# Side-chain replacements in an antibody Fv directed at RsfS

The target was the bacterial ribosomal silencing factor RsfS: MRLDEKLQIIKKIIEDKKGQDIKILDLRELSTVCDVFVICSVDIPLQARAIADEIDYQLSDRGEYPVSVEGYEGSEWLLMDYGDVVVHIFTHSARVFYDLDRLWADAPEFCLV

The starting Fv, numbered sequentially along each chain, was: VH: QVQLQESGPGLVKPSETLSLTCTVSGFSVGNHDWHWVRQAPGKGLEWLGVIYQSETTSYNTPFTSRLTISVDTSKNQFSLKLSSVTAADTAVYYCARSLNGAFDHWGQGTLVTVSS VL: EIVLTQSPDFQSVTPKEKVTITCRASQSIDNYLHWYQQKPDQSPKLLIKHASRLESGIPSRFSGSGSGTDFTLTINSLEAEDAATYYCQQSLELPYTFGQGTKLEIK

The predicted pose of the binder on its target:
């Protein structure tokens, strides 16, 4: 699956599930671990699980499976690692506390059409 | 492809420790959450506990003092130890992987009998 | 801890019939309910996840519905190989719990 197609699917799912403050960070020049971070915020932990469930459902239909999923039960910070893309789903307070936005402030935003 | 296989002694004496190993192929054991589930003869399924990728654990309440789940990434295995067993611990023991709360991969199960 | 109660405990069924199995949760679990099939001397097999999502490789005669506290597994046209015990499981919170099982046998 092409990277931009995967990102469009993930972004639409987050939007449909009312995820907020979506950032897509291009890490290809800054990290050797993955290519892209997708970061969003949710109001309550069950919203993060709903997003994660739908991402898994739609990507698995296209043969894409996560390398790992962390934080699903706690859901203050839910992480889905697809190798090339890592999806971070935070509650608003967890996003401020862990502050990945500031840690990766030099990363350019990935441009989706 | 992906395979989970339980191994260990099929017979354990009362008061001793039941020890099982799940050997994983097709996944890296360090990338997923792993569970033990058991089924007493003719009975339903009972969740025992989980070990997360962080290697932290959560155990079902009746087992918190007796159960230890651990992982060995070098062998791609995870393990169960259940201490102070009684006849009530006689069951088929399954290892399983969860993804988003569902158990999508199971081992074939191993019967452990607790008897003198 | 969340209790799941299945109905019926046992059902004797004829091939080609529509079969309905229910699972009731002691509190709302939204859609965090999954269905498994277990044939004799085999491990459980995931059929349906998150109440209604068919697992890859499972025949389309299986379907799931419901949310909150009341859930249904439907086998639209029963086949002989569907004789098994069926379990629901919730994943809203730990400890994960299973229903007591529903055994289907062929008449």
């Amino acid at each position: 699956m092409r990277l931009d197609e995967k990102l469009q699917i993930i972004k639409k799912i987050i939007e449909d599930k009312k995820g907020q403050d979506i950032k897509i960070l291009d890490l290809r020049e800054l990290s050797t671990v993955c290519d892209v971070f997708v970061i969003c915020s949710v109001d309550i932990p069950l919203q993060a699980r709903a997003i994660a469930d739908e991402i898994d459902y739609q990507l698995s239909d296209r043969g894409e499976y996560p390398v790992s999923v962390e934080g699903y039960e706690g859901s203050e910070w839910l992480l889905m690692d697809y190798g090339d893309v890592v999806v971070h789903i935070f509650t608003h307070s967890a996003r401020v506390f862990y502050d990945l936005d500031r840690l990766w402030a030099d990363a350019p935003e990935f441009c989706l059409v | 492809q992906v395979q989970l296989q339980e191994s260990g002694p099929g017979l354990v004496k009362p008061s001793e420790t039941l020890s099982l190993t799940c050997t994983v192929s097709g996944f890296s054991v360090g990338n997923h959450d792993w569970h033990w589930v058991r089924q007493a003869p003719g009975k339903g399924l009972e969740w025992l506990g989980v070990i997360y990728q962080s290697e932290t654990t959560s155990y079902n309440t009746p087992f918190t003092s007796r159960l230890t789940i651990s992982v060995d990434t070098s062998k791609n295995q995870f393990s169960l130890k259940l201490s102070s067993v009684t006849a009530a611990d006689t069951a088929v023991y399954y290892c399983a992987r969860s993804l988003n709360g569902a158990f999508d991969h199971w081992g074939q199960g191993t019967l452990v009998t607790v008897s003198s | 801890e969340i209790v799941l109660t299945q109905s019926p405990d046992f059902q004797s069924v004829t091939p080609k019939e529509k079969v309905t199995i229910t699972c009731r949760a002691s509190q709302s679990i939204d859609n965090y309910l999954h269905w498994y099939q277990q044939k004799p001397d085999q491990s459980p097999k995931l059929l349906i996840k998150h109440a209604s999502r068919l697992e890859s490789g499972i025949p389309s005669r299986f379907s799931g519905s419901g949310s909150g506290t009341d859930f249904t597994l439907t086998i639209n046209s029963l086949e002989a190989e569907d004789a098994a015990t069926y379990y629901c499981q919730q994943s809203l919170e730990l400890p994960y719990t299973f229903g007591q099982g529903t055994k289907l046998e062929i008449k």

All structures and outcomes were predicted rather than measured, and real binding may differ.

## 1. Light-chain H50->W + R53->V

Light-chain H50 hydrogen-bonded to target D53, while R53 formed a salt bridge with target E54 and lay against Y57. The mutant was predicted to perform far worse than the starting design, which remained the working design. No reliable pose emerged, but removing two polar partners of an acidic helix was a plausible cause.

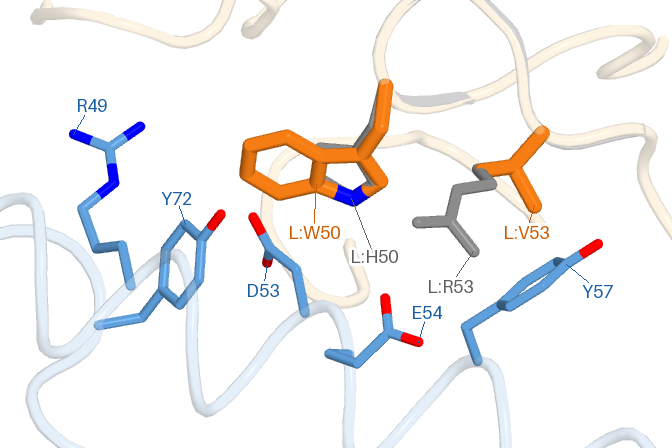
Light-chain H50->W + R53->V, overlaid on the earlier pose near target R49, D53, E54, Y57 and Y72, with old side chains gray, new ones orange and target residues blue. The close-ups each come from a single predicted structure, whose polar contacts are dashed; the discussion ignores those that don't recur across predictions.

## 2. Heavy-chain N31->R + N100->S

Heavy-chain N31 rested on target V67 and S68, and N100 met target Y72 through packing and a backbone hydrogen bond. The pair severely impaired predicted binding. The complex could not be modelled confidently, and neither replacement could be blamed alone.

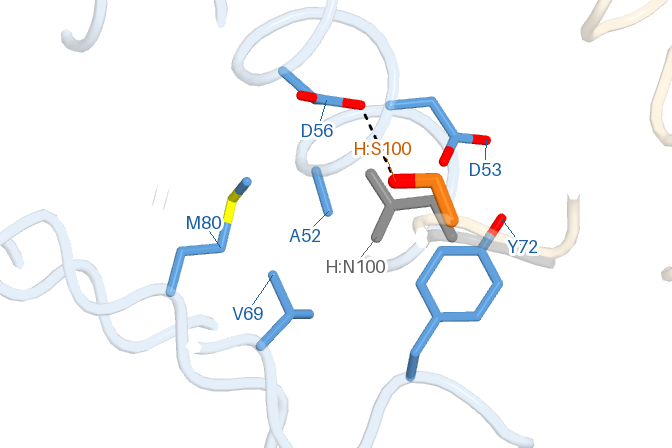
Heavy-chain N100->S near target A52, D56, V69 and Y72.

## 3. Light-chain Y32->F

Light-chain Y32, in CDR-L1, packed against target L46 and R49. The mutant's predicted affinity was higher, and it became the working design. Phenylalanine kept the same partners, so the contacts did not explain the benefit of removing the hydroxyl.

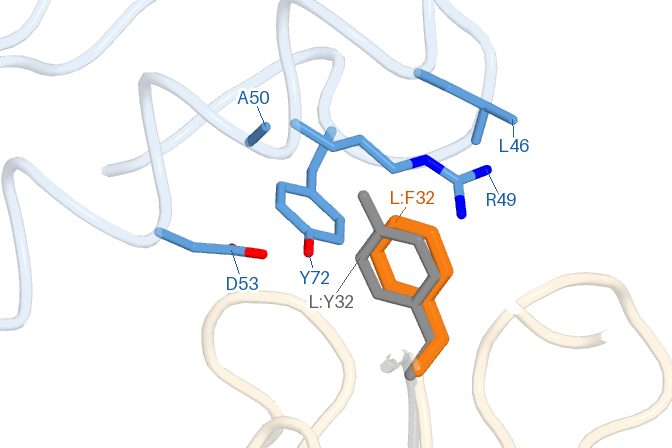
Light-chain Y32->F near target L46 and R49.

## 4. Heavy-chain N100->L + light-chain L94->M

Heavy-chain N100, in CDR-H3, engaged target Y72, whereas light-chain L94 had no steady partner. With both replacements, the complex was expected to form more readily, and both were carried forward. Leucine kept the Y72 contacts and added packing against target A52, D56 and V69, while methionine reached target E73. Broader packing probably helped, although the two contributions were not separated.

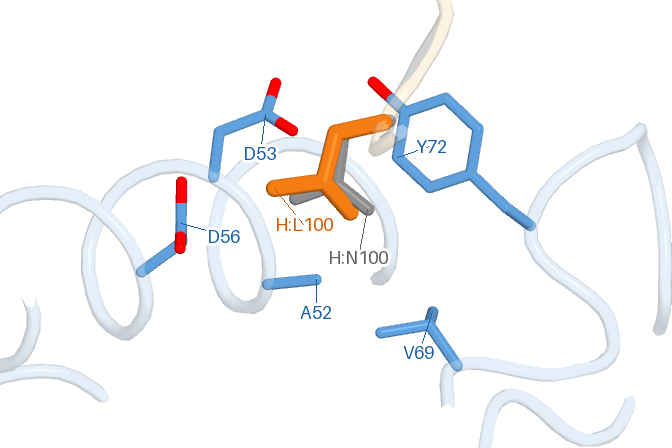
Heavy-chain N100->L near target A52, D56, V69 and Y72.

## 5. Heavy-chain H32->Y + light-chain R53->Y

Heavy-chain H32 grazed target V67, and light-chain R53 contacted target E54 and Y57. Given two tyrosines, the model expected greatly diminished binding, and neither was kept. There was no dependable pose to inspect, but tyrosine could not have preserved the salt bridge to E54.

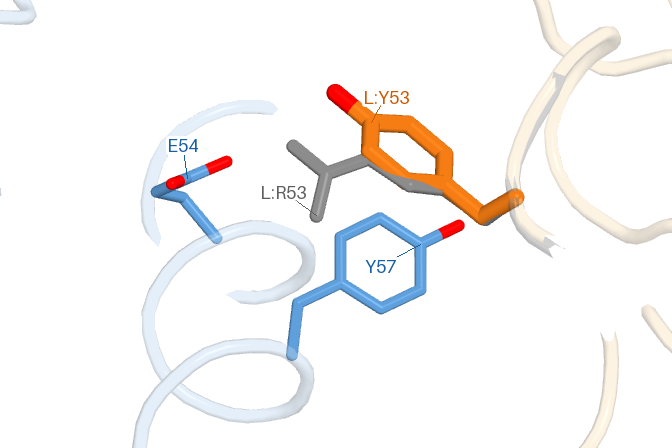
Light-chain R53->Y, overlaid on the earlier pose near target E54 and Y57.

## 6. Heavy-chain N31->R + L100->S

Heavy-chain N31 now only skimmed target V67, S68 and V69, while L100 sat against target A52, D56, V69 and Y72. The mutant was predicted to perform far worse than the working design. Its placement was uncertain. Small, polar serine probably sacrificed packing, although the arginine may also have been responsible.

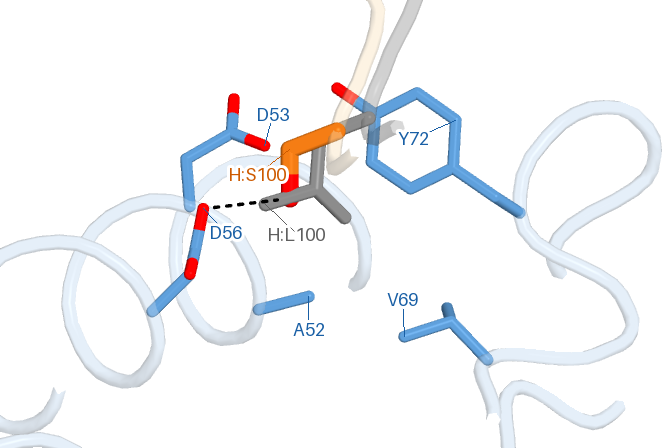
Heavy-chain L100->S near target A52, D56, V69 and Y72.

## 7. Heavy-chain Q53->N + light-chain L92->D

Heavy-chain Q53 hydrogen-bonded to the backbone of target V69 and touched E70; light-chain L92 made a backbone hydrogen bond to target R49. This pair was notable for a large loss of predicted binding. No convincing pose resulted. The shorter amide may have fallen short of V69, or aspartate may have suited this largely acidic site poorly.

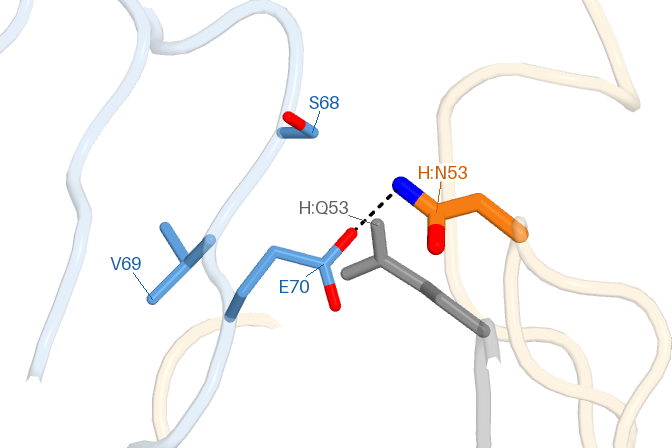
Heavy-chain Q53->N near target S68, V69 and E70.

## 8. Light-chain R53->W

Light-chain R53, in CDR-L2, paired with target E54 and leaned on Y57. With tryptophan there, computed affinity was far lower. The pose was unresolved, but this single replacement suggested that aromatic bulk could not substitute for the positive charge, consistent with the valine and tyrosine mutants.

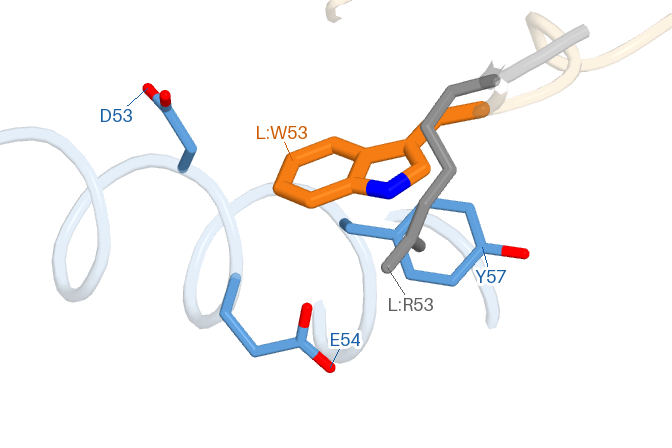
Light-chain R53->W near target D53, E54 and Y57.

## 9. Heavy-chain Y52->K + light-chain M94->Y

Both original residues packed against target E73. After their replacement, the complex was predicted to form less readily, and the working design stood. Lysine gained a salt bridge to E73 and tyrosine a hydrogen bond, but heavy-chain D33 also came close to that glutamate. Repulsion and the cost of desolvating charges may have outweighed the new bonds.

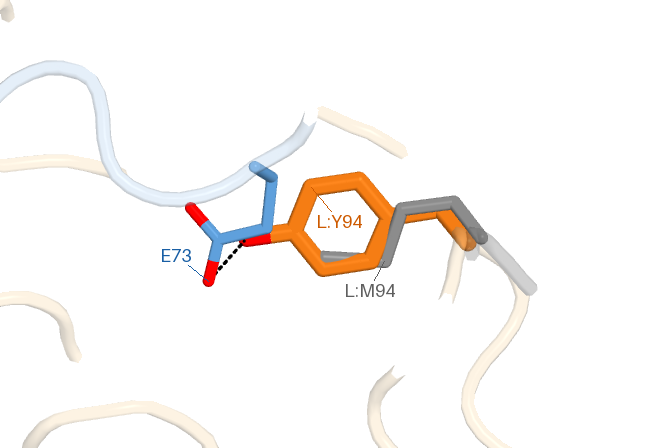
Light-chain M94->Y near target E73.

## 10. Light-chain K49->W + Y96->K

Light-chain K49, a framework residue, formed a salt bridge with target D56 and contacted Y57, while light-chain Y96 hydrogen-bonded to target E73. Given these replacements, the model expected much weaker binding. It offered no trustworthy pose, and the loss of either polar interaction could have contributed.

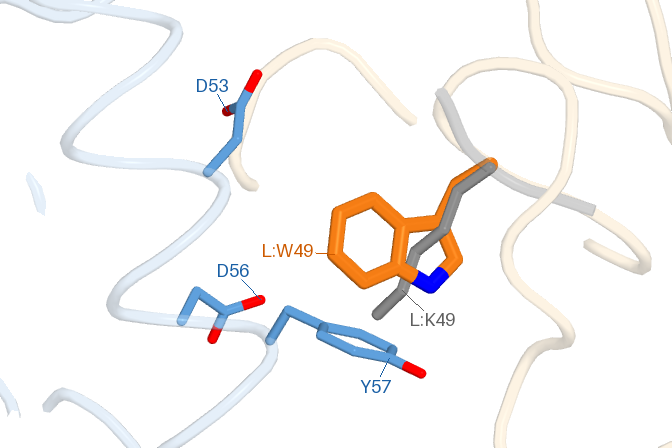
Light-chain K49->W near target D53, D56 and Y57.

## 11. Light-chain S91->R

Light-chain S91, in CDR-L3, made a backbone hydrogen bond to target R49. The mutant performed worse than the working design in the prediction. Arginine kept that bond and added a salt bridge to target E73. However, heavy-chain D33 approached E73, and heavy-chain L100 and light-chain H50 lost hydrogen bonds to target Y72, suggesting that the long side chain disturbed its neighbours.

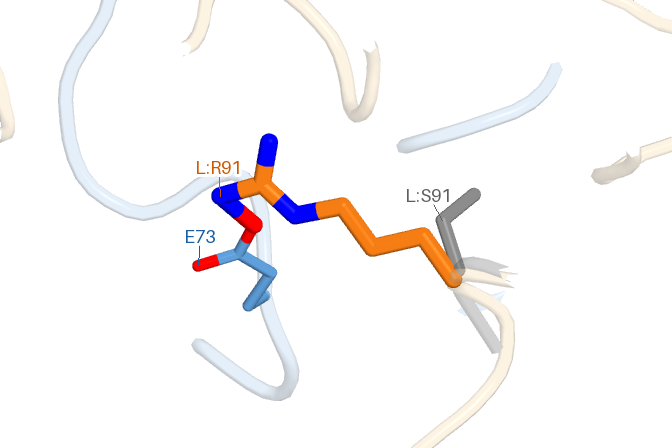
Light-chain S91->R near target E73.

## 12. Heavy-chain H32->M + light-chain F32->Y

Heavy-chain H32, in CDR-H1, scarcely reached target V67, and light-chain F32 lay against target L46 and R49. The pair improved predicted binding and entered the working design. Methionine packed against target S68 and V69, heavy-chain F27 met V67, and heavy-chain N31 gained hydrogen bonds to V67 and S68. Tyrosine kept phenylalanine's partners, while light-chain H50 lost hydrogen bonds to target D53 and Y72. Since phenylalanine had earlier outperformed tyrosine, closer seating of CDR-H1 on the target strand was the likelier explanation, though methionine was never tested alone.

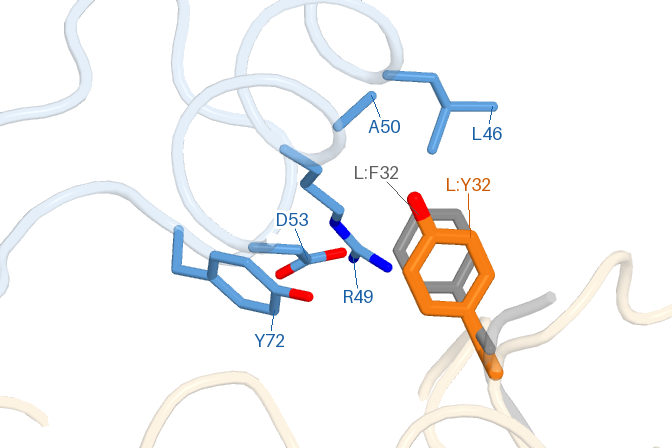
Light-chain F32->Y near target L46 and R49.

## 13. Light-chain K49->I + M94->Y

Light-chain K49 paired with target D56, and M94 touched target E73. The mutant's predicted affinity was far lower than the working design's. Tyrosine still reached E73, but isoleucine found no stable partner. Heavy-chain N31 also lost its bond to target V67, and heavy-chain Y52 its packing against E73. The missing salt bridge was a likely cause, although the tyrosine could not be cleared.

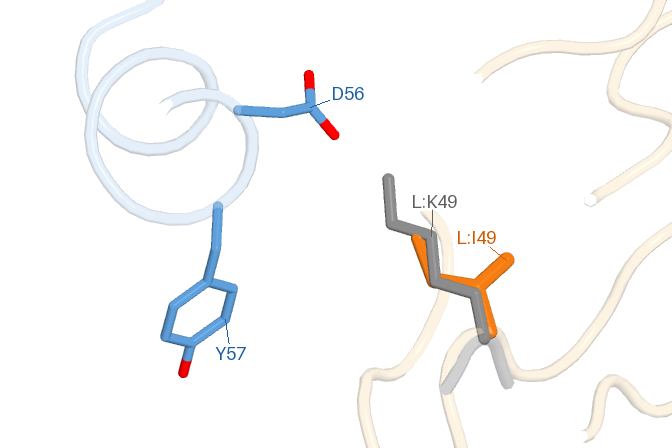
Light-chain K49->I near target D56 and Y57.

## 14. Heavy-chain L100->A + G101->D

Heavy-chain L100 covered target A52, D56 and Y72, and G101 brushed Y72. With these replacements, the complex was expected to form far less readily. Alanine retained only packing against Y72. Aspartate formed a salt bridge with target R49, but light-chain L92 lost its hydrogen bond to R49, as did heavy-chain Q53 to target V69. The new charge pair apparently could not offset these losses.

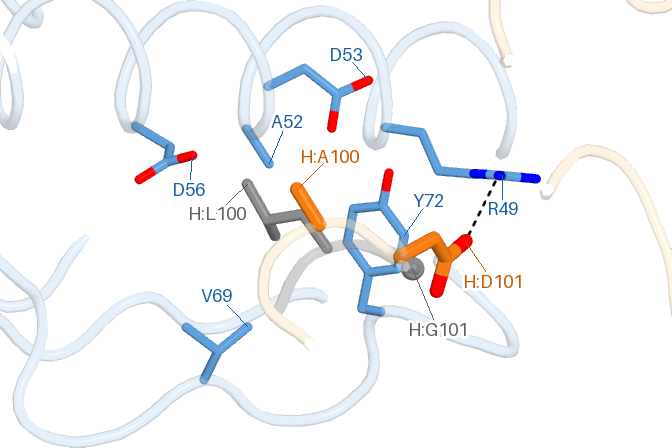
Heavy-chain L100->A + G101->D near target R49, A52, D56 and Y72.

## 15. Heavy-chain Y52->L + light-chain Y32->R

Heavy-chain Y52 rested on target E73, and light-chain Y32 on target L46 and R49. Given this pair, the model expected diminished binding. Leucine hardly reached E73. Arginine bonded to target D53 and Y72 but sat beside the like-charged R49, which lost its bonds to light-chain S91 and L92. Repulsion and reduced packing may both have mattered.

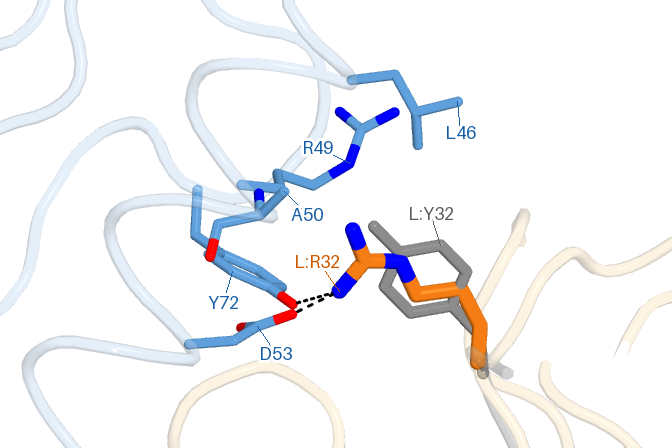
Light-chain Y32->R near target L46, R49, D53 and Y72.

## 16. Heavy-chain M32->H + L99->R

Heavy-chain M32 packed against target S68 and V69, while L99 lightly touched target D56, P66 and V69. The mutant was predicted to perform worse than the working design. Arginine gained a salt bridge to D56 and contact with target Y65, but the CDR-H1 contacts acquired in mutant 12 disappeared, supporting the inference that methionine helped seat that loop.

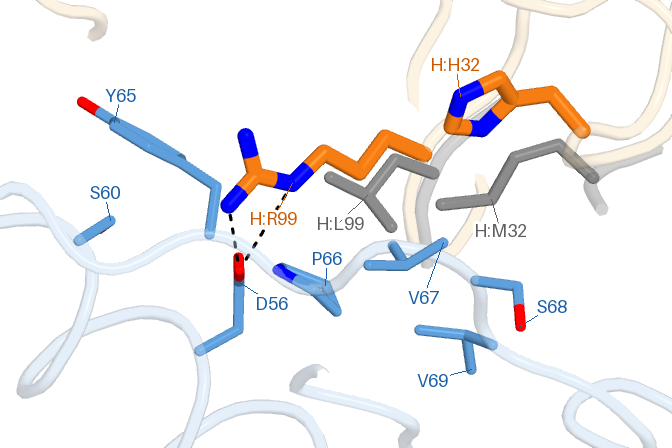
Heavy-chain M32->H + L99->R near target D56, Y65, V67, S68 and V69.

## The final design and the preferences of RsfS

The best design overall was mutant 12: VH: QVQLQESGPGLVKPSETLSLTCTVSGFSVGNMDWHWVRQAPGKGLEWLGVIYQSETTSYNTPFTSRLTISVDTSKNQFSLKLSSVTAADTAVYYCARSLLGAFDHWGQGTLVTVSS VL: EIVLTQSPDFQSVTPKEKVTITCRASQSIDNYLHWYQQKPDQSPKLLIKHASRLESGIPSRFSGSGSGTDFTLTINSLEAEDAATYYCQQSLEMPYTFGQGTKLEIK

It differed from the start by heavy-chain H32->M + N100->L + light-chain L94->M. Its predicted binding was far better than the start's, and its interface was modelled with moderate confidence.

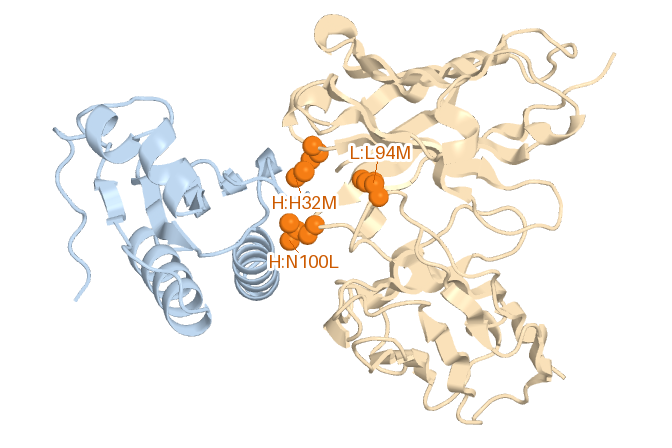
The final complex, with RsfS pale blue, the binder pale orange and side chains that differ from the start as orange spheres.

Along the target helix, the predictions favored positive side chains at light-chain 49 and 53, facing target D56 and E54. They also favored an aromatic ring at light-chain 32 against target L46 and R49, with phenylalanine ahead in the only direct comparison, and intact backbone bonds from light-chain 91 and 92 to R49.

In the heavy chain, they favored hydrophobic leucine at 100 against target A52, D56 and Y72, and methionine at 32 on the target strand, supported by hydrogen bonds from the amides of N31 and Q53. Target E73 was best met by uncharged residues: heavy-chain Y52 and light-chain M94 and Y96.

The changes to avoid, inferred mostly from paired replacements, were removing either salt bridge to the helix, shrinking heavy-chain 100, and adding charges at the expense of existing contacts. Every mutant that gained a modelled salt bridge was nevertheless predicted to bind less well.